The target is a metallo-beta-lactamase domain-containing protein from Oceanidesulfovibrio.

Target sequence: MEIAYVHHDCFILFLEDSLNTAFLFDYPDAEHRPEEAAGYVRRQLAGRRVFCFFSHSHADHFSSDVRGLLVDVDSAHYIVSEDVAVMAEAFDPDIHEDVSVVEPDQTITVEELAITGYESTDLGVGFFIRLPGSTVWFSGDVARWSRDEQDEAAQKFANAHFDKTLDALKSIAGRLDVAFAAADPRLPHWAGGLDVARVVRPRVLVPMHGFGRHDDMKKFAEAVGNSTPLFVYEKLGDRYRPSL

Starting minibinder sequence: SLEELYKRIPEKFKDITDPLNDDEKILEDLIEEIKEAIKIMKDERQKKILKRALKVVERRLNMVRERNEMAQ

Modelled complex:
Amino acid sequence: MEIAYVHHDCFILFLEDSLNTAFLFDYPDAEHRPEEAAGYVRRQLAGRRVFCFFSHSHADHFSSDVRGLLVDVDSAHYIVSEDVAVMAEAFDPDIHEDVSVVEPDQTITVEELAITGYESTDLGVGFFIRLPGSTVWFSGDVARWSRDEQDEAAQKFANAHFDKTLDALKSIAGRLDVAFAAADPRLPHWAGGLDVARVVRPRVLVPMHGFGRHDDMKKFAEAVGNSTPLFVYEKLGDRYRPSL
Amino acid sequence: SLEELYKRIPEKFKDITDPLNDDEKILEDLIEEIKEAIKIMKDERQKKILKRALKVVERRLNMVRERNEMAQ
């Protein structure tokens, strides 16, 4: 399996299977991505079986124009939160085929994938994805959003909610293979990225939610230390092949 | 009209997805508006969209209420 960085929470996961499968995650709106992202993503997905995931409908995580990138794929399956389904169908009333909606605490099956939704305090869901021989966590905005500026109730709620998700991820039999998790430098504990690194200890951690700012990645890597292998990227198109 | 009601829900939906501006009364009013739209919607596809929107807003309201209850 190989991982490509596009922008922010947008990544491509290449499974290197017989169907040449790729996962595309959280392809953002045009105003929230570099100009070259569309061409890059289209070229990487051409000829593949594609699962296109959208964790939530905020513009830095979702774009309905993703359909134009998938014109050269072998097949496409959309796996989306409820809010993305509302927004996508409201703007394109003819988009209704090959769309699977994942609710919080729901497990669905799409081909060989078993996908469980985890509620986000921000919006939408994180995806726990079980496939043959592998487990993948894609958090979207499932993260520790507590800030010192918030009142005590808001902080307690945000922390308690995220702690429940951490406990669920820790309880997975065996070891989580790949975790895509927020590592936002604006927040304590990097919005929970350090908790994922230190407590869940996936076989590889992919830090997200950087808004195209990559200079803080080195600080996060230093804080993670030897807790878990980390994909450190500097630009669109950087690749990582974990030892799984 | 039914078309006008259906068009307003996506715009209101965008407005309520900012967690810093969550207001119980605004969420409650939107829930009632969506419920009324569901009652009169004849198109099954559009009704399904409204039911999904209702679920999202109800989850948001539940989170806001839970958060406010922790303020003891």

All structures here, and all gains, losses and neutral effects, are computational estimates rather than measurements.

## Variant 1: T17Y

T17Y replaces a threonine in the binder's first helix that touches target Leu123 and makes a backbone hydrogen bond to target His58. Predicted binding persists essentially unchanged, and the parent sequence is kept. The tyrosine hydrogen-bonds to target Arg147 and Arg186 instead, while binder Phe13 takes over the His58 and Leu123 contacts. The exchange appears to be about even.

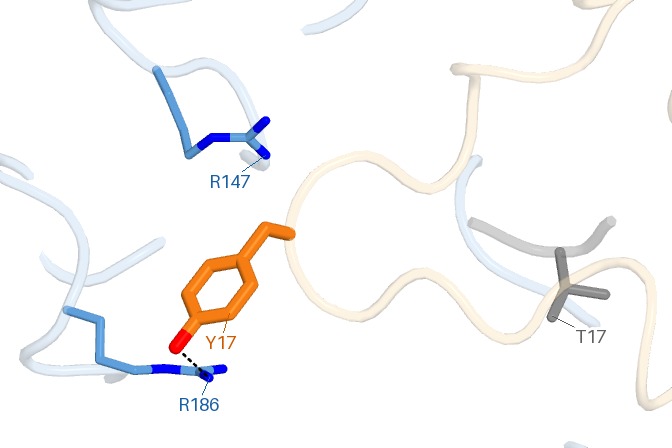
T17Y near target Arg147 and Arg186, with the old side chain (gray) overlaid on the new pose, the new side chain orange and target residues blue. In every panel, a dashed line is a polar contact in that particular model; only those that persist from model to model count as bonds in the text.

## Variant 2: T17I

T17I replaces the same threonine, next to target His58 and Leu123. Once it is introduced, the design is predicted to bind more tightly, and it becomes the parent sequence. Ile17 keeps the Leu123 contact without the hydrogen bond. Binder Leu20 now meets target His58 and Asp122, and binder Arg45 forms a salt bridge with target Glu89. Isoleucine keeps threonine's branched shape but has no hydroxyl, which probably suits a leucine neighbor.

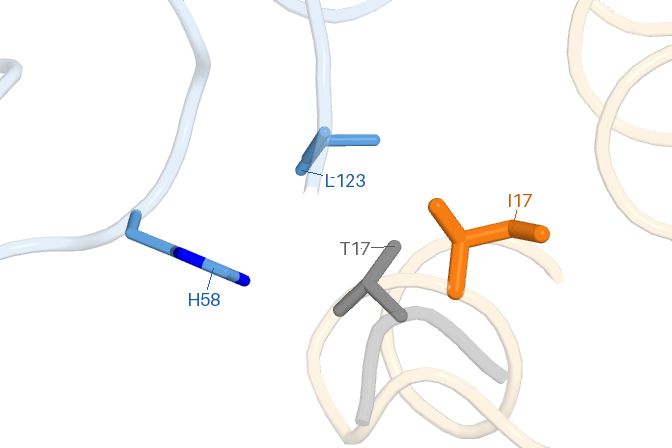
T17I with target His58 and Leu123.

## Variant 3: M70L

M70L changes a methionine near the end of the binder's third helix that rests against target Phe157. With it in place, the binder is expected to bind about the same, so the replacement is dropped. Leu70 touches target Ala153 and Lys156 as well as Phe157. Either hydrophobic side chain seems adequate here.

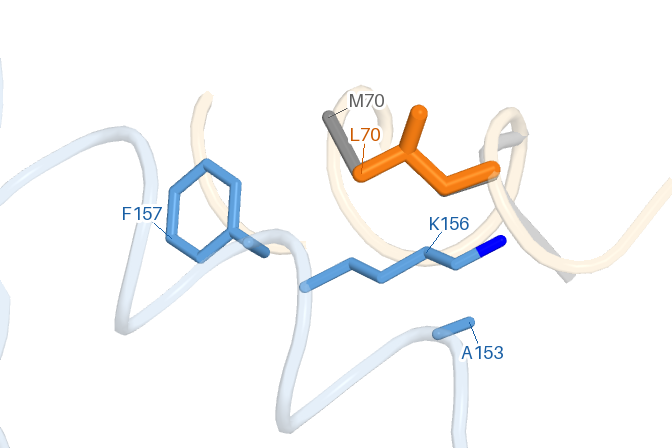
M70L with target Ala153, Lys156 and Phe157.

## Variant 4: I17M

I17M replaces the binder isoleucine that lies against target Leu123. If it is applied, predicted binding goes down, and Ile17 stays. Methionine still reaches Leu123 and regains the backbone hydrogen bond to target His58, but the links from binder Leu20 to His58 and from binder Arg45 to target Glu89 disappear. Hydrophobicity alone seems insufficient, and the stiffer isoleucine may position its neighbors better.

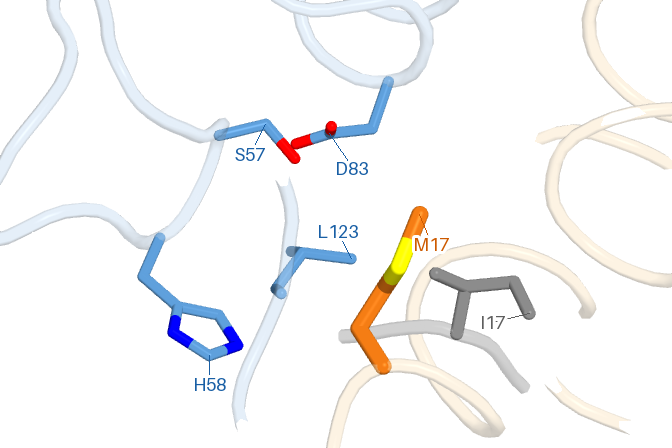
I17M with target Ser57, His58, Asp83 and Leu123.

## Variant 5: L20W and R67M

L20W alters a binder loop residue touching target His58 and Asp122, and R67M a third-helix residue touching target Ala154 and Phe157. Relative to the parent sequence, the pair is predicted to be neutral and is not kept. Trp20 hydrogen-bonds to the Asp122 backbone and meets target Leu123, while Met67 retains only Phe157. The two effects could be small or could cancel.

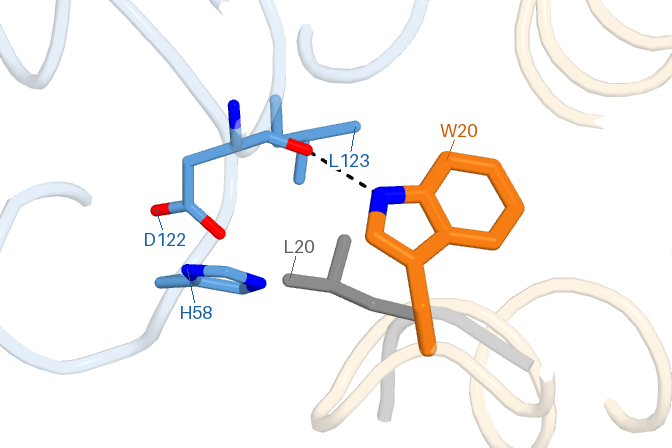
L20W with target His58, Asp122 and Leu123.

## Variant 6: I49D and R59I

I49D replaces a binder isoleucine contacting target Val86 and Glu89. R59I replaces an arginine that forms salt bridges with target Glu82 and Glu103 and touches Pro104. For this variant, predicted binding deteriorates sharply, and the parent sequence stands.

No reliable bound arrangement emerges, so new contacts cannot be assigned. Aspartate would bring negative charge beside a valine and a glutamate, and isoleucine cannot form salt bridges. Either could explain the loss.

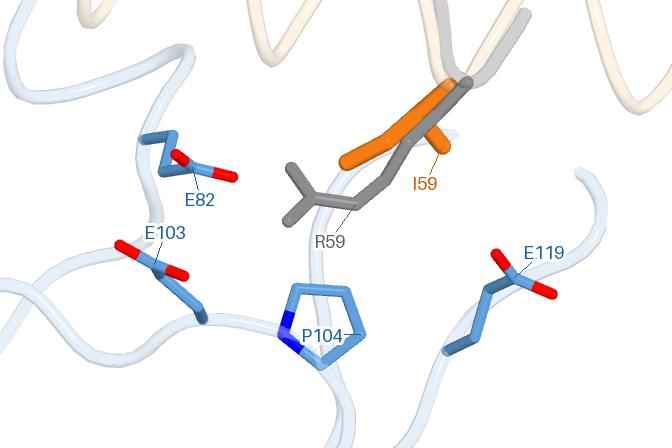
R59I, laid onto the parent's pose, with target Glu82, Glu103, Pro104 and Glu119.

## Variant 7: R52Y and V56Y

Binder Arg52 touches target Val101 and pairs with Glu103, while binder Val56 sits against target Glu82 and Asp83. Once R52Y and V56Y are introduced, the design is modelled as a far weaker binder, and neither is kept.

The binder shifts on the target. Tyr52 lies against target Glu82, Asp83 and Val86, and Tyr56 moves over to target Asp122 and Leu123. Binder Phe13 loses its contacts with Asp83 and Val86. The two rings may be too bulky for the original fit.

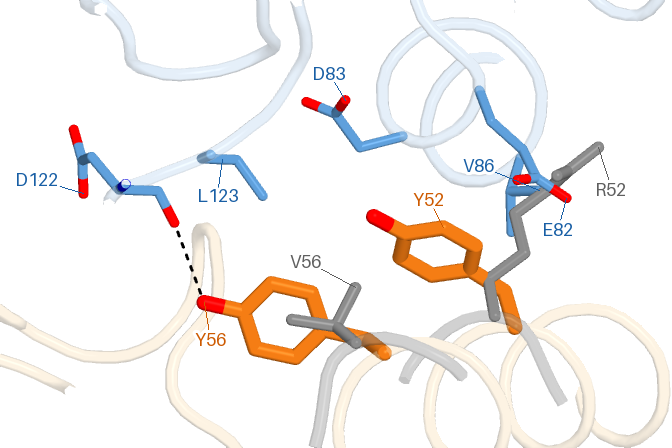
R52Y and V56Y, with the old binder overlaid on the new pose, near target Glu82, Asp83, Val86, Asp122 and Leu123.

## Variant 8: I40V, K48S, R52L and R67K

I40V and K48S change binder residues with no persistent hold on the target. R52L replaces the arginine at target Val101 and Glu103, and R67K the one at target Ala154 and Phe157. With all four in place, the binder is expected to bind better, and this becomes the parent sequence.

Ser48 hydrogen-bonds to target Asp94, and Leu52 grazes target Glu82, Ala85 and Val86. Lys67 keeps the arginine's partners, and Val40 stays off the interface. The Arg52 salt bridge appears dispensable, but no single replacement can be credited.

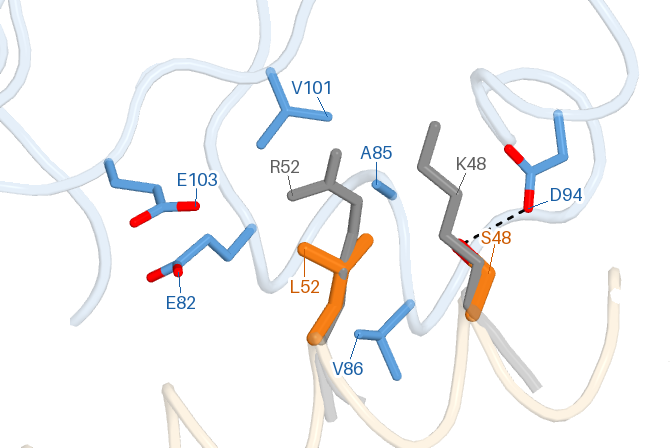
R52L and K48S with target Glu82, Ala85, Val86, Asp94, Val101 and Glu103.

## Variant 9: A53L and V56I

A53L and V56I enlarge two residues in the binder's third helix, which touch target Val86 and Glu82 respectively. If both are applied, computed binding falls steeply, so the parent sequence is retained. Ile56 adds target Asp83, but Leu53 only brushes Val86. Binder Lys14, Asp18 and Leu20 lose contacts with target Met87, His58 and Asp122 respectively. The extra bulk may prop the binder away from the surface.

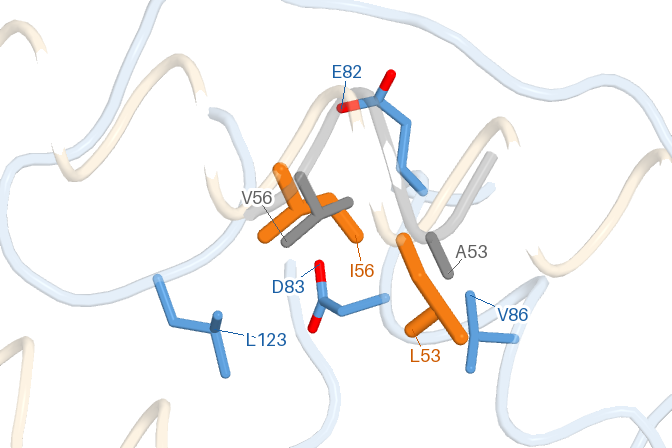
V56I and A53L with target Glu82, Asp83, Val86 and Leu123.

## Variant 10: V56Y and M70I

V56Y replaces the binder valine at target Glu82, and M70I the methionine at target Lys156 and Phe157. The pair is predicted to be strongly detrimental to binding and is discarded.

Tyr56 touches target Glu82 and Leu123, and Ile70 touches target Ala153 and Phe157. Binder Arg59 loses its salt bridge to target Glu103, and binder Asp18 its backbone hydrogen bond to target His58. Crowding at position 56 is a plausible cause, although Ile70 may contribute.

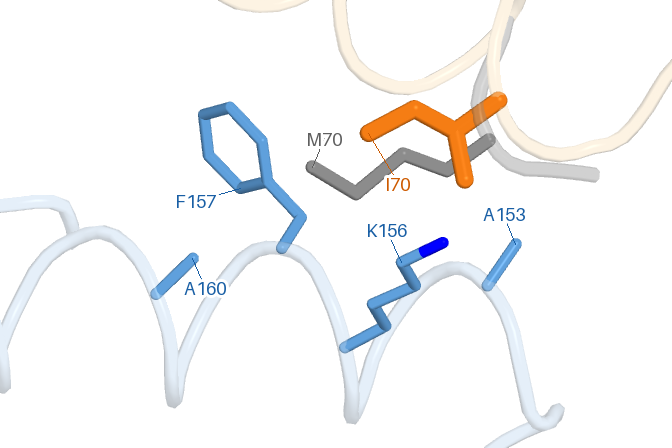
M70I with target Ala153, Lys156, Phe157 and Ala160.

## Variant 11: R45S and V56M

R45S removes a binder arginine that forms salt bridges with target Glu89 and Asp92 and touches Ile95. V56M lengthens the residue at target Glu82. For this variant, predicted binding deteriorates, and the parent sequence stays.

Ser45 makes no lasting contact. Met56 reaches target Glu82 and Asp83, but binder Ile17 loses target Leu123. Both the missing charge and the larger residue at 56 could be responsible.

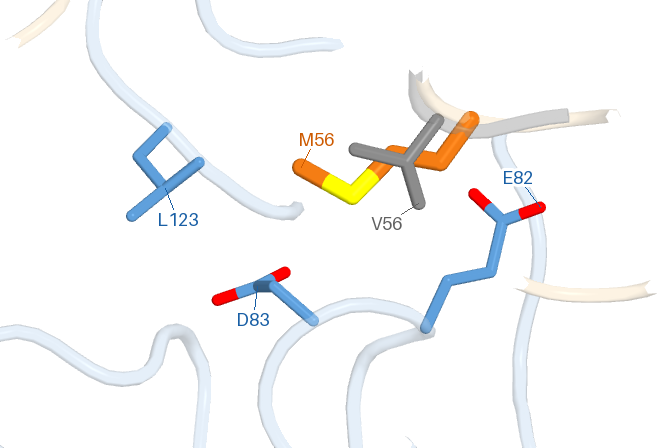
V56M with target Glu82, Asp83 and Leu123.

## Variant 12: V56H and R59K

V56H replaces the valine at target Glu82, and R59K the arginine that bridges target Glu82 and Glu103 beside Pro104. Once they are introduced, the design is predicted to bind much more weakly, and both are dropped. The modelled complex is too uncertain to read contacts from. Histidine may crowd the site, and lysine, though still positive, may span two carboxylates less well than arginine.

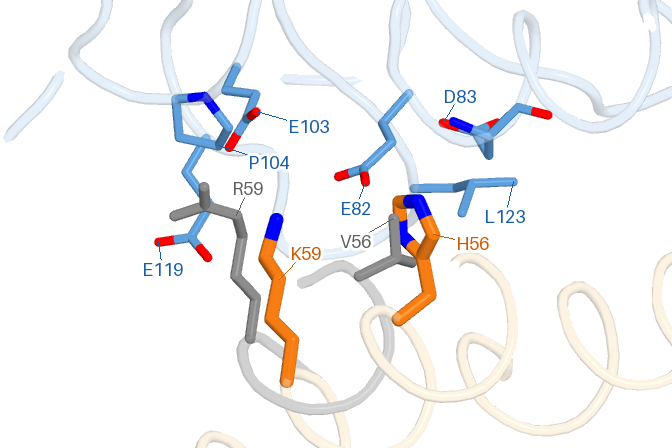
R59K and V56H with target Glu82, Asp83, Glu103, Pro104, Glu119 and Leu123.

## Variant 13: P10I and Q46P

P10I replaces a first-helix proline that only skims target Val86, and Q46P a third-helix glutamine with no stable target partner. With both in place, the binder is expected to bind better, giving a new parent sequence.

Ile10 still only skims Val86, and Pro46 stays off the interface. The backbone hydrogen bond to target His58 passes from binder Asp18 to Ile17, and binder Arg60 gains one to the backbone of target Thr121. The replaced residues' own contacts do not explain the gain, which may come from a subtle change in the binder's shape.

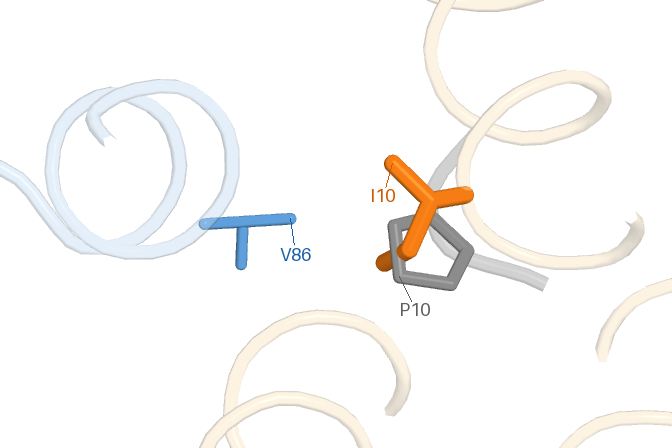
P10I with target Val86.

## Variant 14: N21Q

N21Q lengthens a binder loop residue that has no regular contact with the target. If it is applied, predicted binding stays flat, and Asn21 is retained. Gln21 finds no partner either. Binder Arg60 loses its hydrogen bond to target Thr121, which suggests that this bond contributes little.

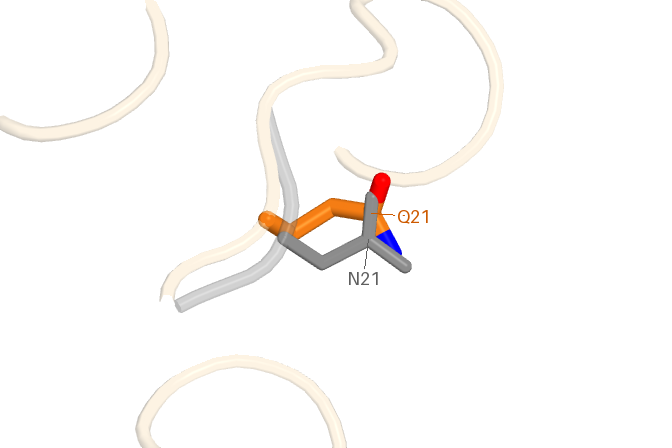
N21Q, with no target residue close enough to be drawn.

## Variant 15: F13Y

F13Y adds a hydroxyl to the binder ring that lies against target Asp83, Val86 and Met87. Relative to the parent sequence, it is predicted to be neutral and is not carried forward. Tyr13 keeps only Val86, while the binder's contacts with target His58 rearrange and binder Leu20 joins them. That rearrangement may offset the loss.

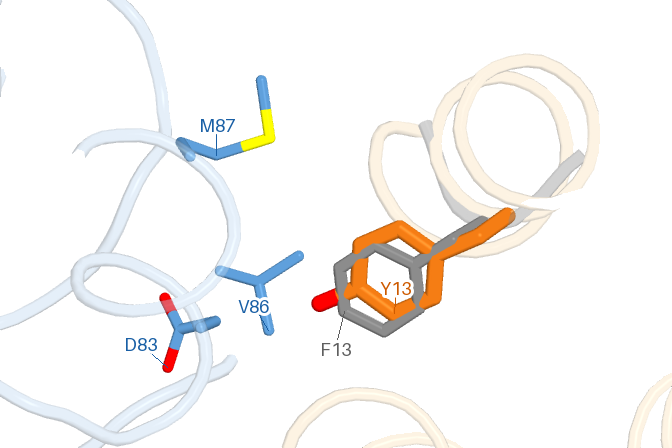
F13Y with target Asp83, Val86 and Met87.

## Variant 16: E66F

E66F replaces a third-helix glutamate that touches target Phe157. For this variant, predicted binding remains about the same, and the parent sequence is unchanged. Phe66 meets the same target ring, and binder Leu20 gains target His58. An aromatic partner seems to add little where several binder residues already cover Phe157.

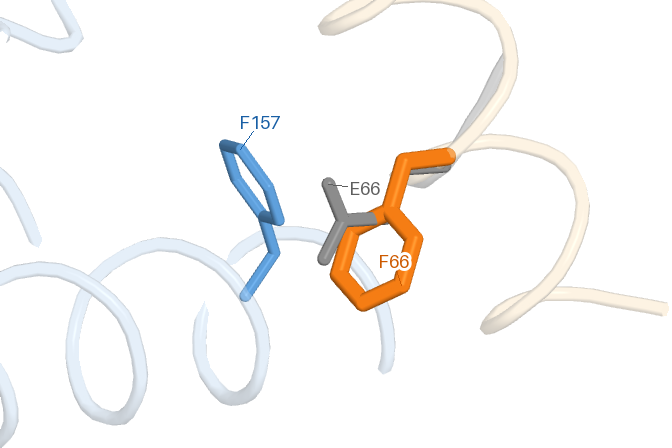
E66F with target Phe157.

## Variant 17: E11M, D15A, R60H and M63K

E11M and D15A change first-helix residues without lasting target contacts. R60H replaces the arginine bonded to the backbone of target Thr121, and M63K the methionine against target Glu119, Thr121 and Phe157. Once all four are introduced, the design is predicted to bind neither more tightly nor more weakly, and none is kept.

Met11, Ala15 and His60 do not engage the target. Lys63 still touches Phe157, forms a salt bridge with Glu119 and hydrogen-bonds to the backbone of target Ser120 and Asp122. These bonds may merely offset the lost contacts and the cost of taking a charge out of water.

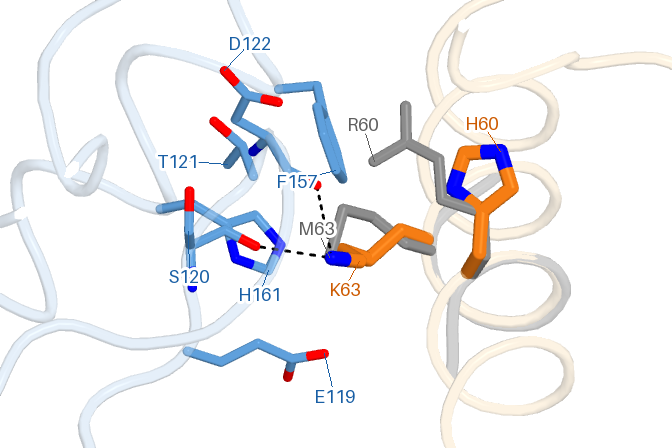
M63K and R60H with target Glu119, Ser120, Thr121, Asp122, Phe157 and His161.

## What the predictions favor

The best design is variant 13, which carries P10I, T17I, I40V, Q46P, K48S, R52L and R67K. Its interface is modelled with confidence, and it is predicted to bind far better than the starting design.

Final sequence: SLEELYKRIIEKFKDIIDPLNDDEKILEDLIEEIKEAIKVMKDERPKSILKLALKVVERRLNMVREKNEMAQ

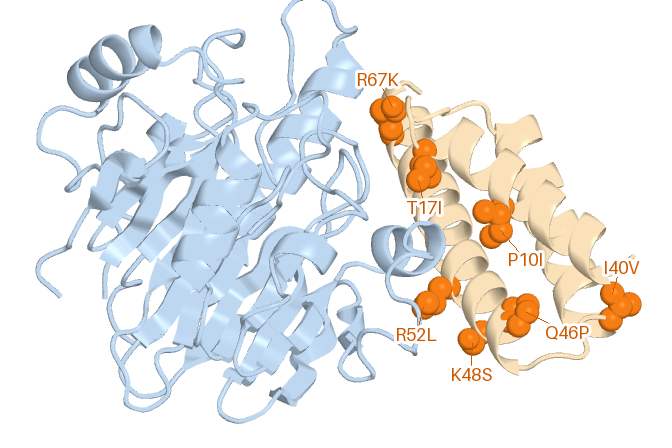
The final complex, with the target pale blue, the binder pale orange and side chains that differ from the start as orange spheres.

The predictions favor hydrophobic cover for target Val86, Met87 and Leu123, supplied by binder Phe13, Ile17, Leu20, Ile49 and Ala53. The clearest preference is at position 17, where isoleucine outperforms threonine and methionine, and tyrosine only matches threonine. Position 13 accepts either phenylalanine or tyrosine.

Target Glu82 and Glu103 appear to want positive partners, provided by binder Arg59 and Lys55, while position 52 can do without its charge. Target Phe157 is covered by binder positions 63, 66, 67 and 70, which tolerate several long side chains, though none tried shows a benefit of its own.

The main things to avoid appear to be bulk at binder position 56, facing target Glu82 and Asp83, and loss of Arg59. Every variant that enlarges Val56 or replaces Arg59 is predicted to bind worse, although each also carries a second replacement. On similarly shared evidence, the predictions favor keeping position 53 small, position 49 hydrophobic and position 45 an arginine.